Mutational analysis of a nanobody designed against a Burkholderia UspA domain protein

The target was a UspA domain protein from Burkholderia: MYSLILTALDGSPSSEFAFNEAFMIASLAKASLLAISVVERAASPVDPGLPFAEVDTGRPGPQVVARALERARNICATYDVPCIARAVDSCGDGVAATIVRVAAEQGADLIVAGTRGTHGLHRHWLGSVAEQLMRTAGCPVLLVRLPAGLCGSTG

The starting binder was a nanobody, numbered sequentially along its chain: QVQLVESGGGSVQAGGSLRLSCAASGYTLSNYIVAWFRQAPGKGDERVAVIFVRYGFTNYADSVKGRFTISQDNAKNTVYLQMNSLKPEDTALYYCASTLGILSLDNPENWGQGTQVTVSS

Modelled complex:
Amino acid sequence: MYSLILTALDGSPSSEFAFNEAFMIASLAKASLLAISVVERAASPVDPGLPFAEVDTGRPGPQVVARALERARNICATYDVPCIARAVDSCGDGVAATIVRVAAEQGADLIVAGTRGTHGLHRHWLGSVAEQLMRTAGCPVLLVRLPAGLCGSTG
Amino acid sequence: QVQLVESGGGSVQAGGSLRLSCAASGYTLSNYIVAWFRQAPGKGDERVAVIFVRYGFTNYADSVKGRFTISQDNAKNTVYLQMNSLKPEDTALYYCASTLGILSLDNPENWGQGTQVTVSS
């Protein structure tokens, strides 16, 4: 059974829908939840090989991230799920590498992530962060798909 | 178009029961969190009951715990609030709301118009 579940929040509908799953698993398993938002020092370059890629300068603004983290703390407190919610500096790494590093450092035994972030690929249902997590994570990864018709947007 | 429609409100004597319904159209509640809120005269909104429709997980405000039960009927795409042992202080406009993410529970995406519940002493 899981003891520490990591989930990443970036303000996107996909990440918030994945948070529901992470929250429910932590509640049922009596596990702790670690919600992180990765802060990048510079905007990630847009992948020029994506035919439908939007020119996106990066992550949601600091207020959106702070609000998501505070809401995560409040919801977890309301429902008695042990929770730490914090921003984490990428330190020049990519988002997925940062998630994997934090999971290893904190001893997370499950990573729960959305299949799309603010940089979702229109050709594929799977965003670049989710793809990298599958390749590089040292623990199980649960990818949560946003239901059809709710998938949305350039981000 | 997506809609939530409440029904089942009305007047009842203290100690009585009512069942409110919240029916969704234009979308399926199965991936949503549904909450019942109430607004009594001169007071702010109170979230009285929540259900994660996918999981069947429920939670209640202390003010209604043991008296109110939230439930779902996925075949009818409907969430119910069974209100027993009603008190005059339960008098309020009751409305349901749905949101995809629990992090948006304080500002849900979809709201019903509300149904009045009046409990006389």

All structures and effects on binding described here were computed, not measured.

The first candidate, with G101E and S104G in CDR3, had lower predicted affinity than the starting sequence and was not kept. Binder Gly101 had only grazed target Glu16 and Asn20, whereas the new glutamate lay against Glu16, where like charges probably repelled. Removing the serine at position 104 also cost a faint contact with that target glutamate.

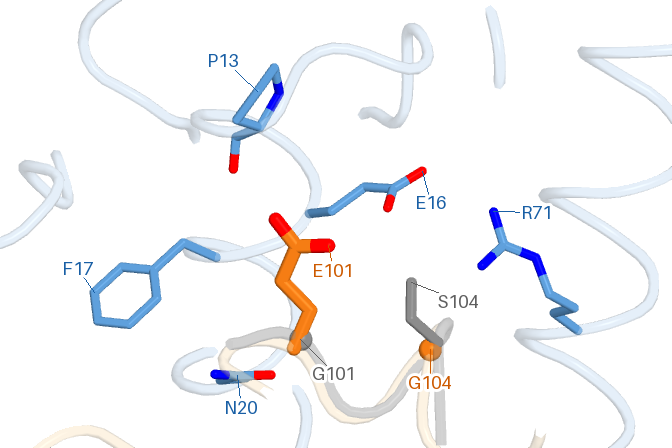
G101E and S104G near target Glu16, Asn20 and Arg71, with old side chains in gray, new ones in orange and target residues in blue. Dashes in these pictures mark polar contacts in a single prediction; the discussion ignores those that don't recur across predictions.

F57N with G101D was predicted to diminish binding greatly, and the starting sequence remained the parent. No reliable complex was obtained, so the new contacts were unknown. Plausibly, the loss of binder Phe57 from target Met24 compounded the cost of another acid near target Glu16.

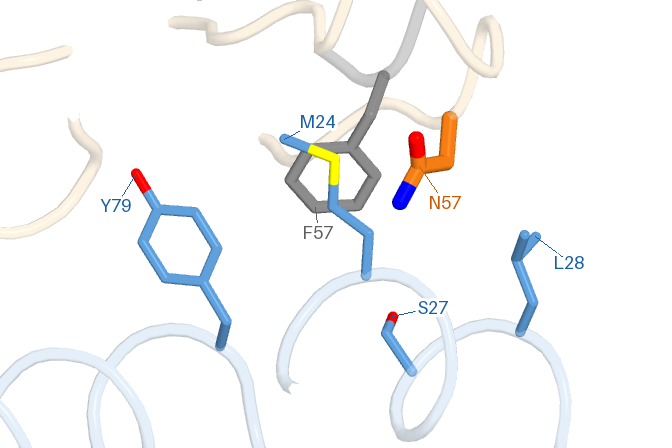
F57N beside target Met24, Ser27, Leu28 and Tyr79.

The CDR2 mutations F52V and Y55F were together predicted to be harmful and were dropped. Binder Phe52 had covered target Phe23 and Met24, but the smaller valine hardly reached Met24. Phenylalanine at position 55 stayed against target Glu21 and Met24 but lacked the hydroxyl for a hydrogen bond to Glu21. Either loss could have accounted for the result.

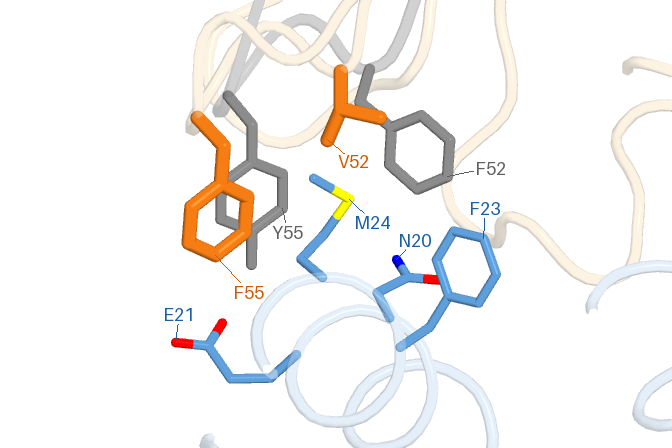
F52V and Y55F beside target Glu21, Phe23 and Met24.

With V50I, F57Y and G101R, predicted affinity rose, and this candidate became the parent sequence. Binder Ile50 rested on target Tyr79, which the shorter valine had only brushed. Tyrosine at position 57 extended the contact from target Met24 to Phe23, Ser27 and Leu28, and hydrogen-bonded to Ser27. Binder Arg101 formed a salt bridge with target Glu16, complementing the charge that an acid had opposed. These gains, whose shares could not be separated, apparently outweighed a lost salt bridge between binder Arg54 and target Glu21.

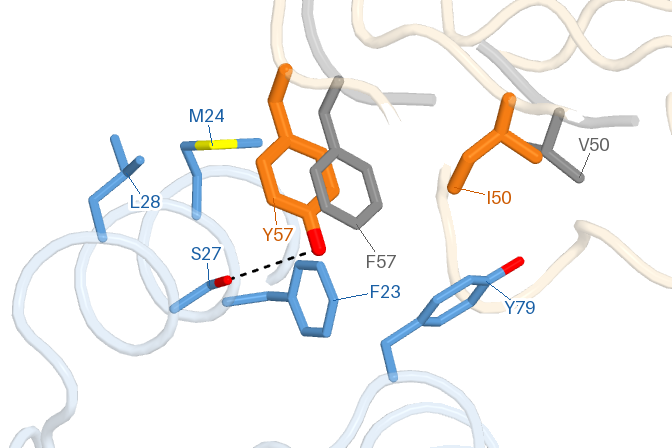
V50I and F57Y beside target Phe23, Met24, Ser27, Leu28 and Tyr79.

Y32H, I50K and N59Y made predicted affinity fall sharply, leaving the parent sequence unchanged. Position 32 had no stable target contact before or after, and positions 50 and 59 both stayed against target Tyr79. However, binder Arg47 in the framework lost its hydrogen bond to that tyrosine. A charged lysine in place of isoleucine, together with a bulkier residue 59, may have disturbed the fit around the ring.

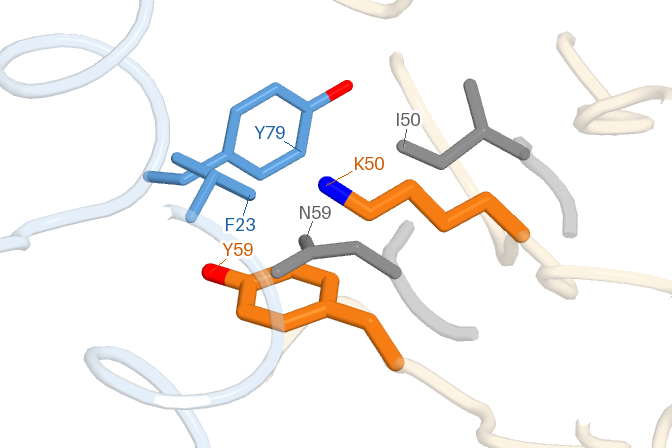
I50K and N59Y beside target Phe23 and Tyr79.

The pair I33V and R101Y was predicted to boost binding and was carried forward. Binder Tyr101 gave up the salt bridge to target Glu16 but spread across Pro13, Glu16 and Phe17, suggesting that this helical surface suited an aromatic ring better than a countercharge. Binder Val33 lost the isoleucine's marginal contact with target Asn20, and binder Phe52 came off target Phe23. The tyrosine was the likelier source of the gain, although it was not tested alone.

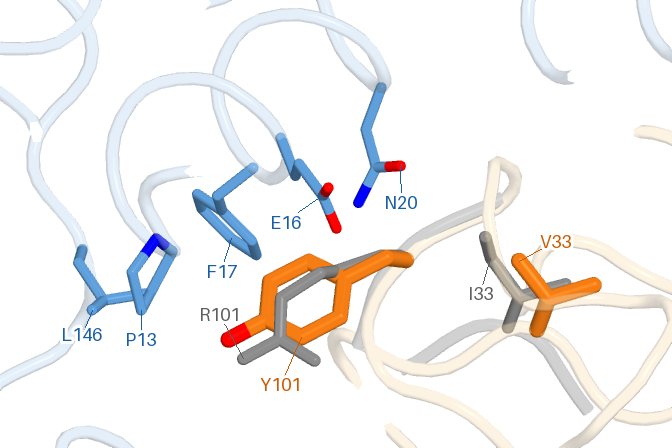
I33V and R101Y near target Pro13, Glu16, Phe17 and Asn20.

A candidate carrying F52M, Y57F and L103E had lower predicted affinity than the new parent sequence and was discarded. Binder Leu103 had nestled among target Leu9, Glu16, Phe19, Arg71 and Ala72, with a backbone hydrogen bond to Arg71. Glutamate there touched Phe19, Arg71 and Ile75, but lost that bond and brought its charge close to Glu16. Binder Met52 lost the phenylalanine's contact with target Met24. These costs seemed to exceed any benefit from binder Phe57, which met target Phe23, Met24, Ser27 and Leu28, whereas Tyr57 in the model of this parent met only Phe23.

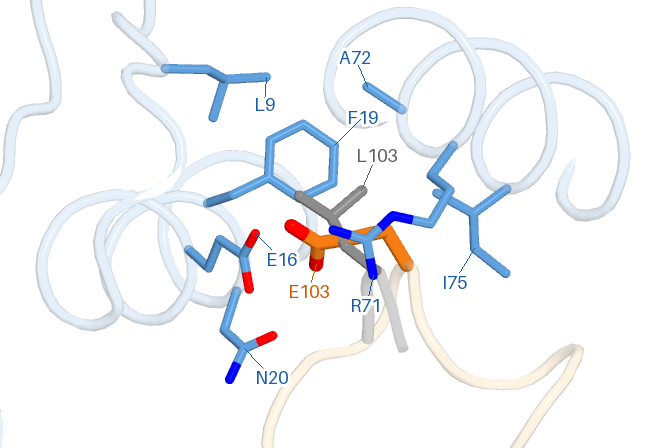
L103E among target Leu9, Glu16, Phe19, Arg71, Ala72 and Ile75.

Y57E, Y101W and S104A were predicted to diminish binding and were not retained. Binder Trp101 kept the tyrosine's contacts and added target Leu146, while Ala104 made no lasting contact. Binder Glu57 left target Phe23 for Met24 and Leu28. A carboxylate on that nonpolar patch was a plausible liability, though the tryptophan could also have contributed.

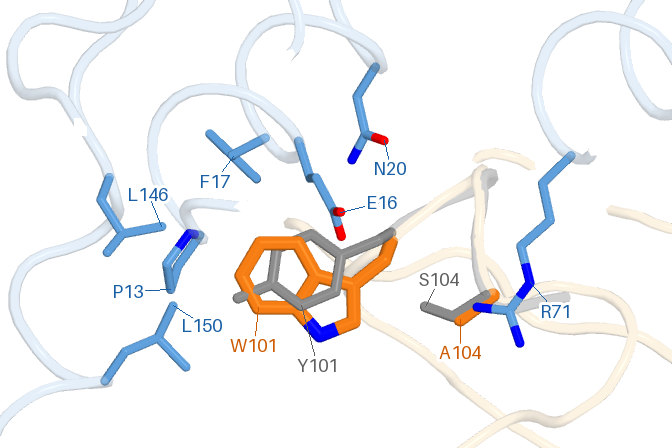
Y101W and S104A near target Pro13, Glu16, Phe17, Arg71 and Leu146.

The combination of I50V, F52Y and I102P was predicted to be very harmful and was rejected. The binder could not be placed on the target with confidence. In the parent sequence, Ile102 had lain against target Phe19, Phe23 and Ile75, with its backbone hydrogen-bonded to Asn20. Proline lacks an amide hydrogen and restricts the backbone, so it may have disrupted both interactions, but the other mutations could not be excluded.

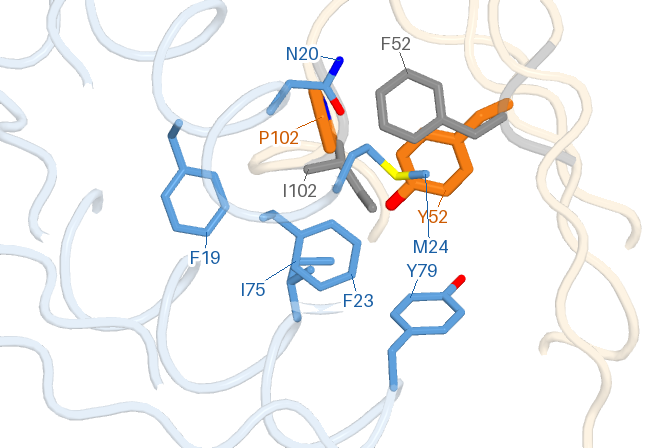
F52Y and I102P near target Phe19, Asn20, Phe23, Met24 and Ile75.

With L100I and Y101W, predicted affinity fell, and the parent sequence stood. Binder Ile100 kept the backbone bond to target Asn20 and the contact with Leu150, and added Phe17 and Pro147. Binder Trp101 gained a hydrogen bond to the backbone of target Pro13. Although binder Asn31 lost its contact with target Phe17, the contacts did not readily explain the decline.

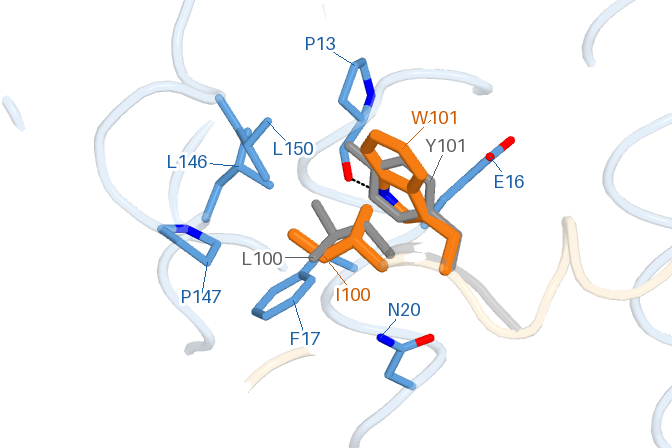
L100I and Y101W near target Pro13, Phe17, Asn20, Pro147 and Leu150.

Y32N with L103S was predicted to be harmful and was set aside. Position 32 again stayed clear of the target. Binder Ser103 hydrogen-bonded to target Glu16 but gave up the leucine's nonpolar contacts and backbone bond to Arg71, while binder Tyr101 slipped off target Pro13. A small polar side chain appeared to be a poor substitute for leucine in this pocket.

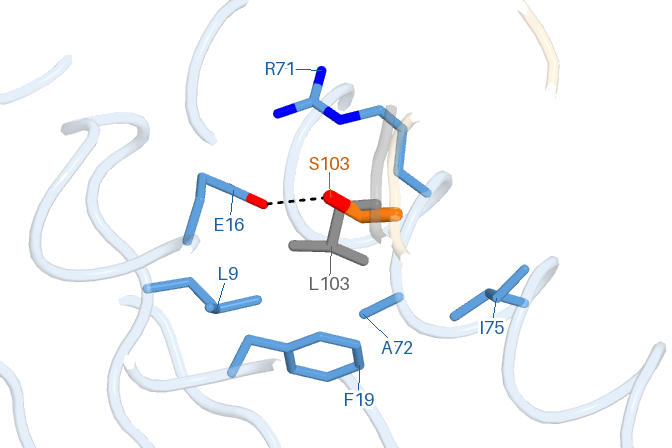
L103S among target Leu9, Glu16, Phe19, Arg71 and Ala72.

Y55W, L100K and L103P gave much lower predicted affinity and were not adopted. The modelled arrangement was too uncertain to assign contacts. Proline may have distorted CDR3 where the leucine backbone had bonded to target Arg71. Tryptophan also removed the hydroxyl available to target Glu21, and lysine introduced a charge where leucine had met target Leu150.

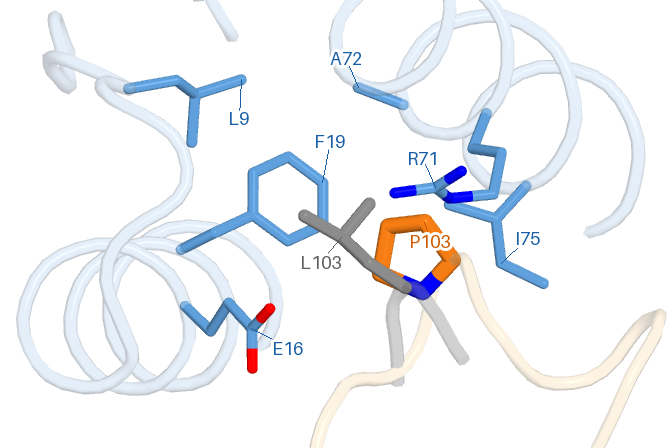
L103P among target Leu9, Phe19, Arg71, Ala72 and Ile75.

Y57F, L100R and Y101N were predicted to diminish binding markedly, so the parent sequence was kept. Binder Asn101 hydrogen-bonded to target Glu16 but no longer covered Pro13 or Phe17. Binder Arg100 added a hydrogen bond to the backbone of target Leu150, and binder Phe57 again spread over the patch around target Met24. The lost ring at position 101 may have mattered more than these gains, as may a broken hydrogen bond between binder Arg47 and target Tyr79.

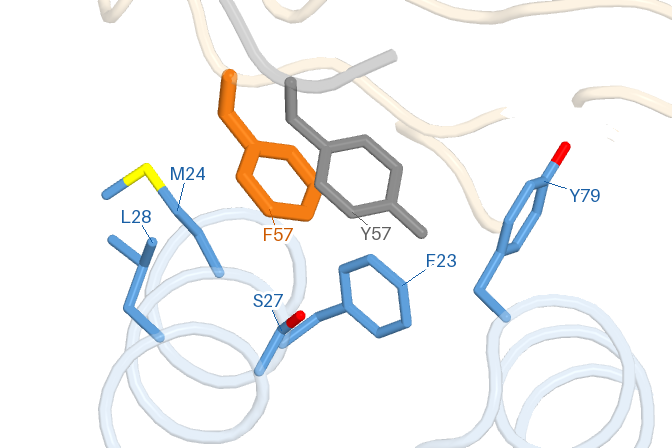
Y57F beside target Phe23, Met24, Ser27 and Leu28.

For the candidate with F52T, Y57L and L103Y, predicted affinity fell steeply, and none of its mutations was kept. Binder Tyr103 touched target Glu16, Phe19, Arg71 and Ile75 but not Leu9 or Ala72, as though the ring could not enter as deeply as leucine. In CDR2, Leu57 moved to target Met24 and Ile25, and binder Thr52 hydrogen-bonded to target Glu21. Binder Tyr55 lost its own bond to that glutamate and its contact with target Met24, suggesting that the loop had shifted.

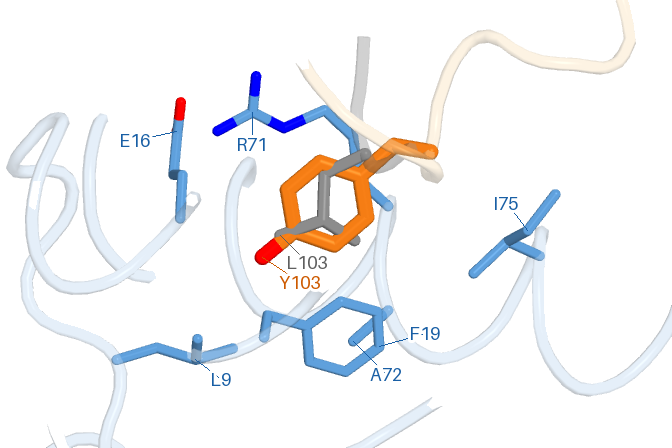
L103Y among target Leu9, Glu16, Phe19, Arg71, Ala72 and Ile75.

Y57F, I102S and L103T were together predicted to be strongly harmful and were discarded. Binder Ser102 and Thr103 hydrogen-bonded to target Asn20 and Glu16, respectively, but of the hydrophobic target residues previously contacted by these positions, they retained only Phe19. Binder Asp62 also came near the like charge of target Asp80. The new hydrogen bonds and the broader contact of binder Phe57 apparently could not make up for the lost nonpolar burial.

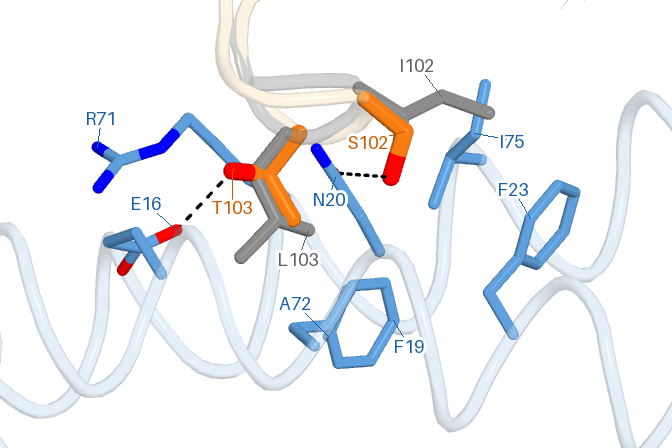
I102S and L103T near target Glu16, Phe19, Asn20, Phe23 and Ile75.

Y55T, T99E and D106L were together predicted to be helpful, and this candidate replaced the parent sequence. Binder Asp106 had made no stable contact, whereas leucine lay against target Arg71, Asn74 and Ile75, extending the interface along that helix. Binder Thr55 kept the contact with target Met24 but lost the hydrogen bond to Glu21, and position 99 remained off the target. Elsewhere, binder Arg47 settled against target Thr78 and Tyr79, and binder Phe52 regained target Phe23, although binder Leu103 drew away from target Leu9. The new leucine offered the most direct explanation, but its effect was not isolated.

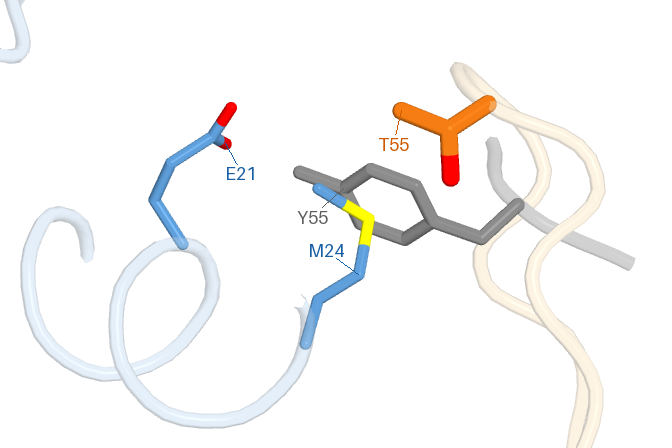
Y55T beside target Glu21 and Met24.

This candidate was the best overall, with a confidently modelled interface and much higher predicted affinity than the starting sequence. It carried I33V, V50I, Y55T, F57Y, T99E, G101Y and D106L.

Its sequence was: QVQLVESGGGSVQAGGSLRLSCAASGYTLSNYVVAWFRQAPGKGDERVAIIFVRTGYTNYADSVKGRFTISQDNAKNTVYLQMNSLKPEDTALYYCASELYILSLLNPENWGQGTQVTVSS

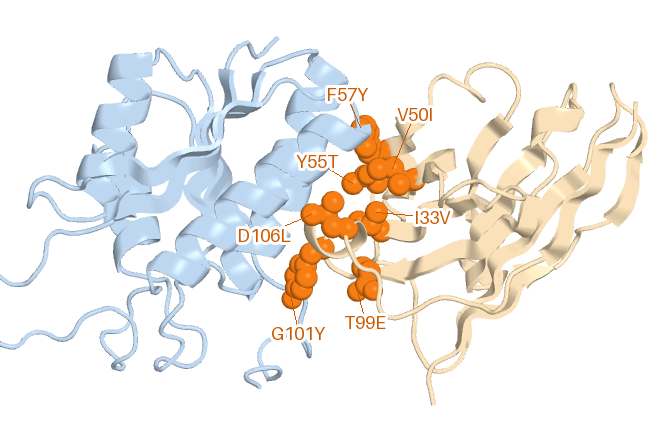
The final complex, with the target in pale blue, the binder in pale orange and side chains that differ from the start as orange spheres.

Because every candidate combined mutations, preferences at single positions remained inferences. The predictions favored a largely hydrophobic CDR3. Binder Tyr101 covered target Pro13, Glu16 and Phe17, while the binder's aliphatic Ile102, Leu103 and Leu106 occupied the surface around target Phe19, Phe23, Arg71 and Ile75. Backbone hydrogen bonds tied binder Leu100 and Ile102 to target Asn20, and binder Leu103 to target Arg71. In CDR2, the predictions favored aromatic Phe52 and Tyr57 over target Phe23 and Met24, with the tyrosine bonded to Ser27, and they tolerated threonine at position 55. Binder Arg47, Ile50 and Asn59 surrounded target Tyr79, and binder Arg47 and Arg54 formed salt bridges with target Asp80 and Glu21, respectively.

The predictions disfavored candidates with acids near target Glu16, polar residues or proline at binder positions 102 and 103, or tyrosine at 103. The same held for those with a positive charge at 50 or 100, no ring at 52 or 57, or tryptophan or asparagine in place of Tyr101. Overall, they favored well-fitted nonpolar contact over hydrogen bonds gained at its expense.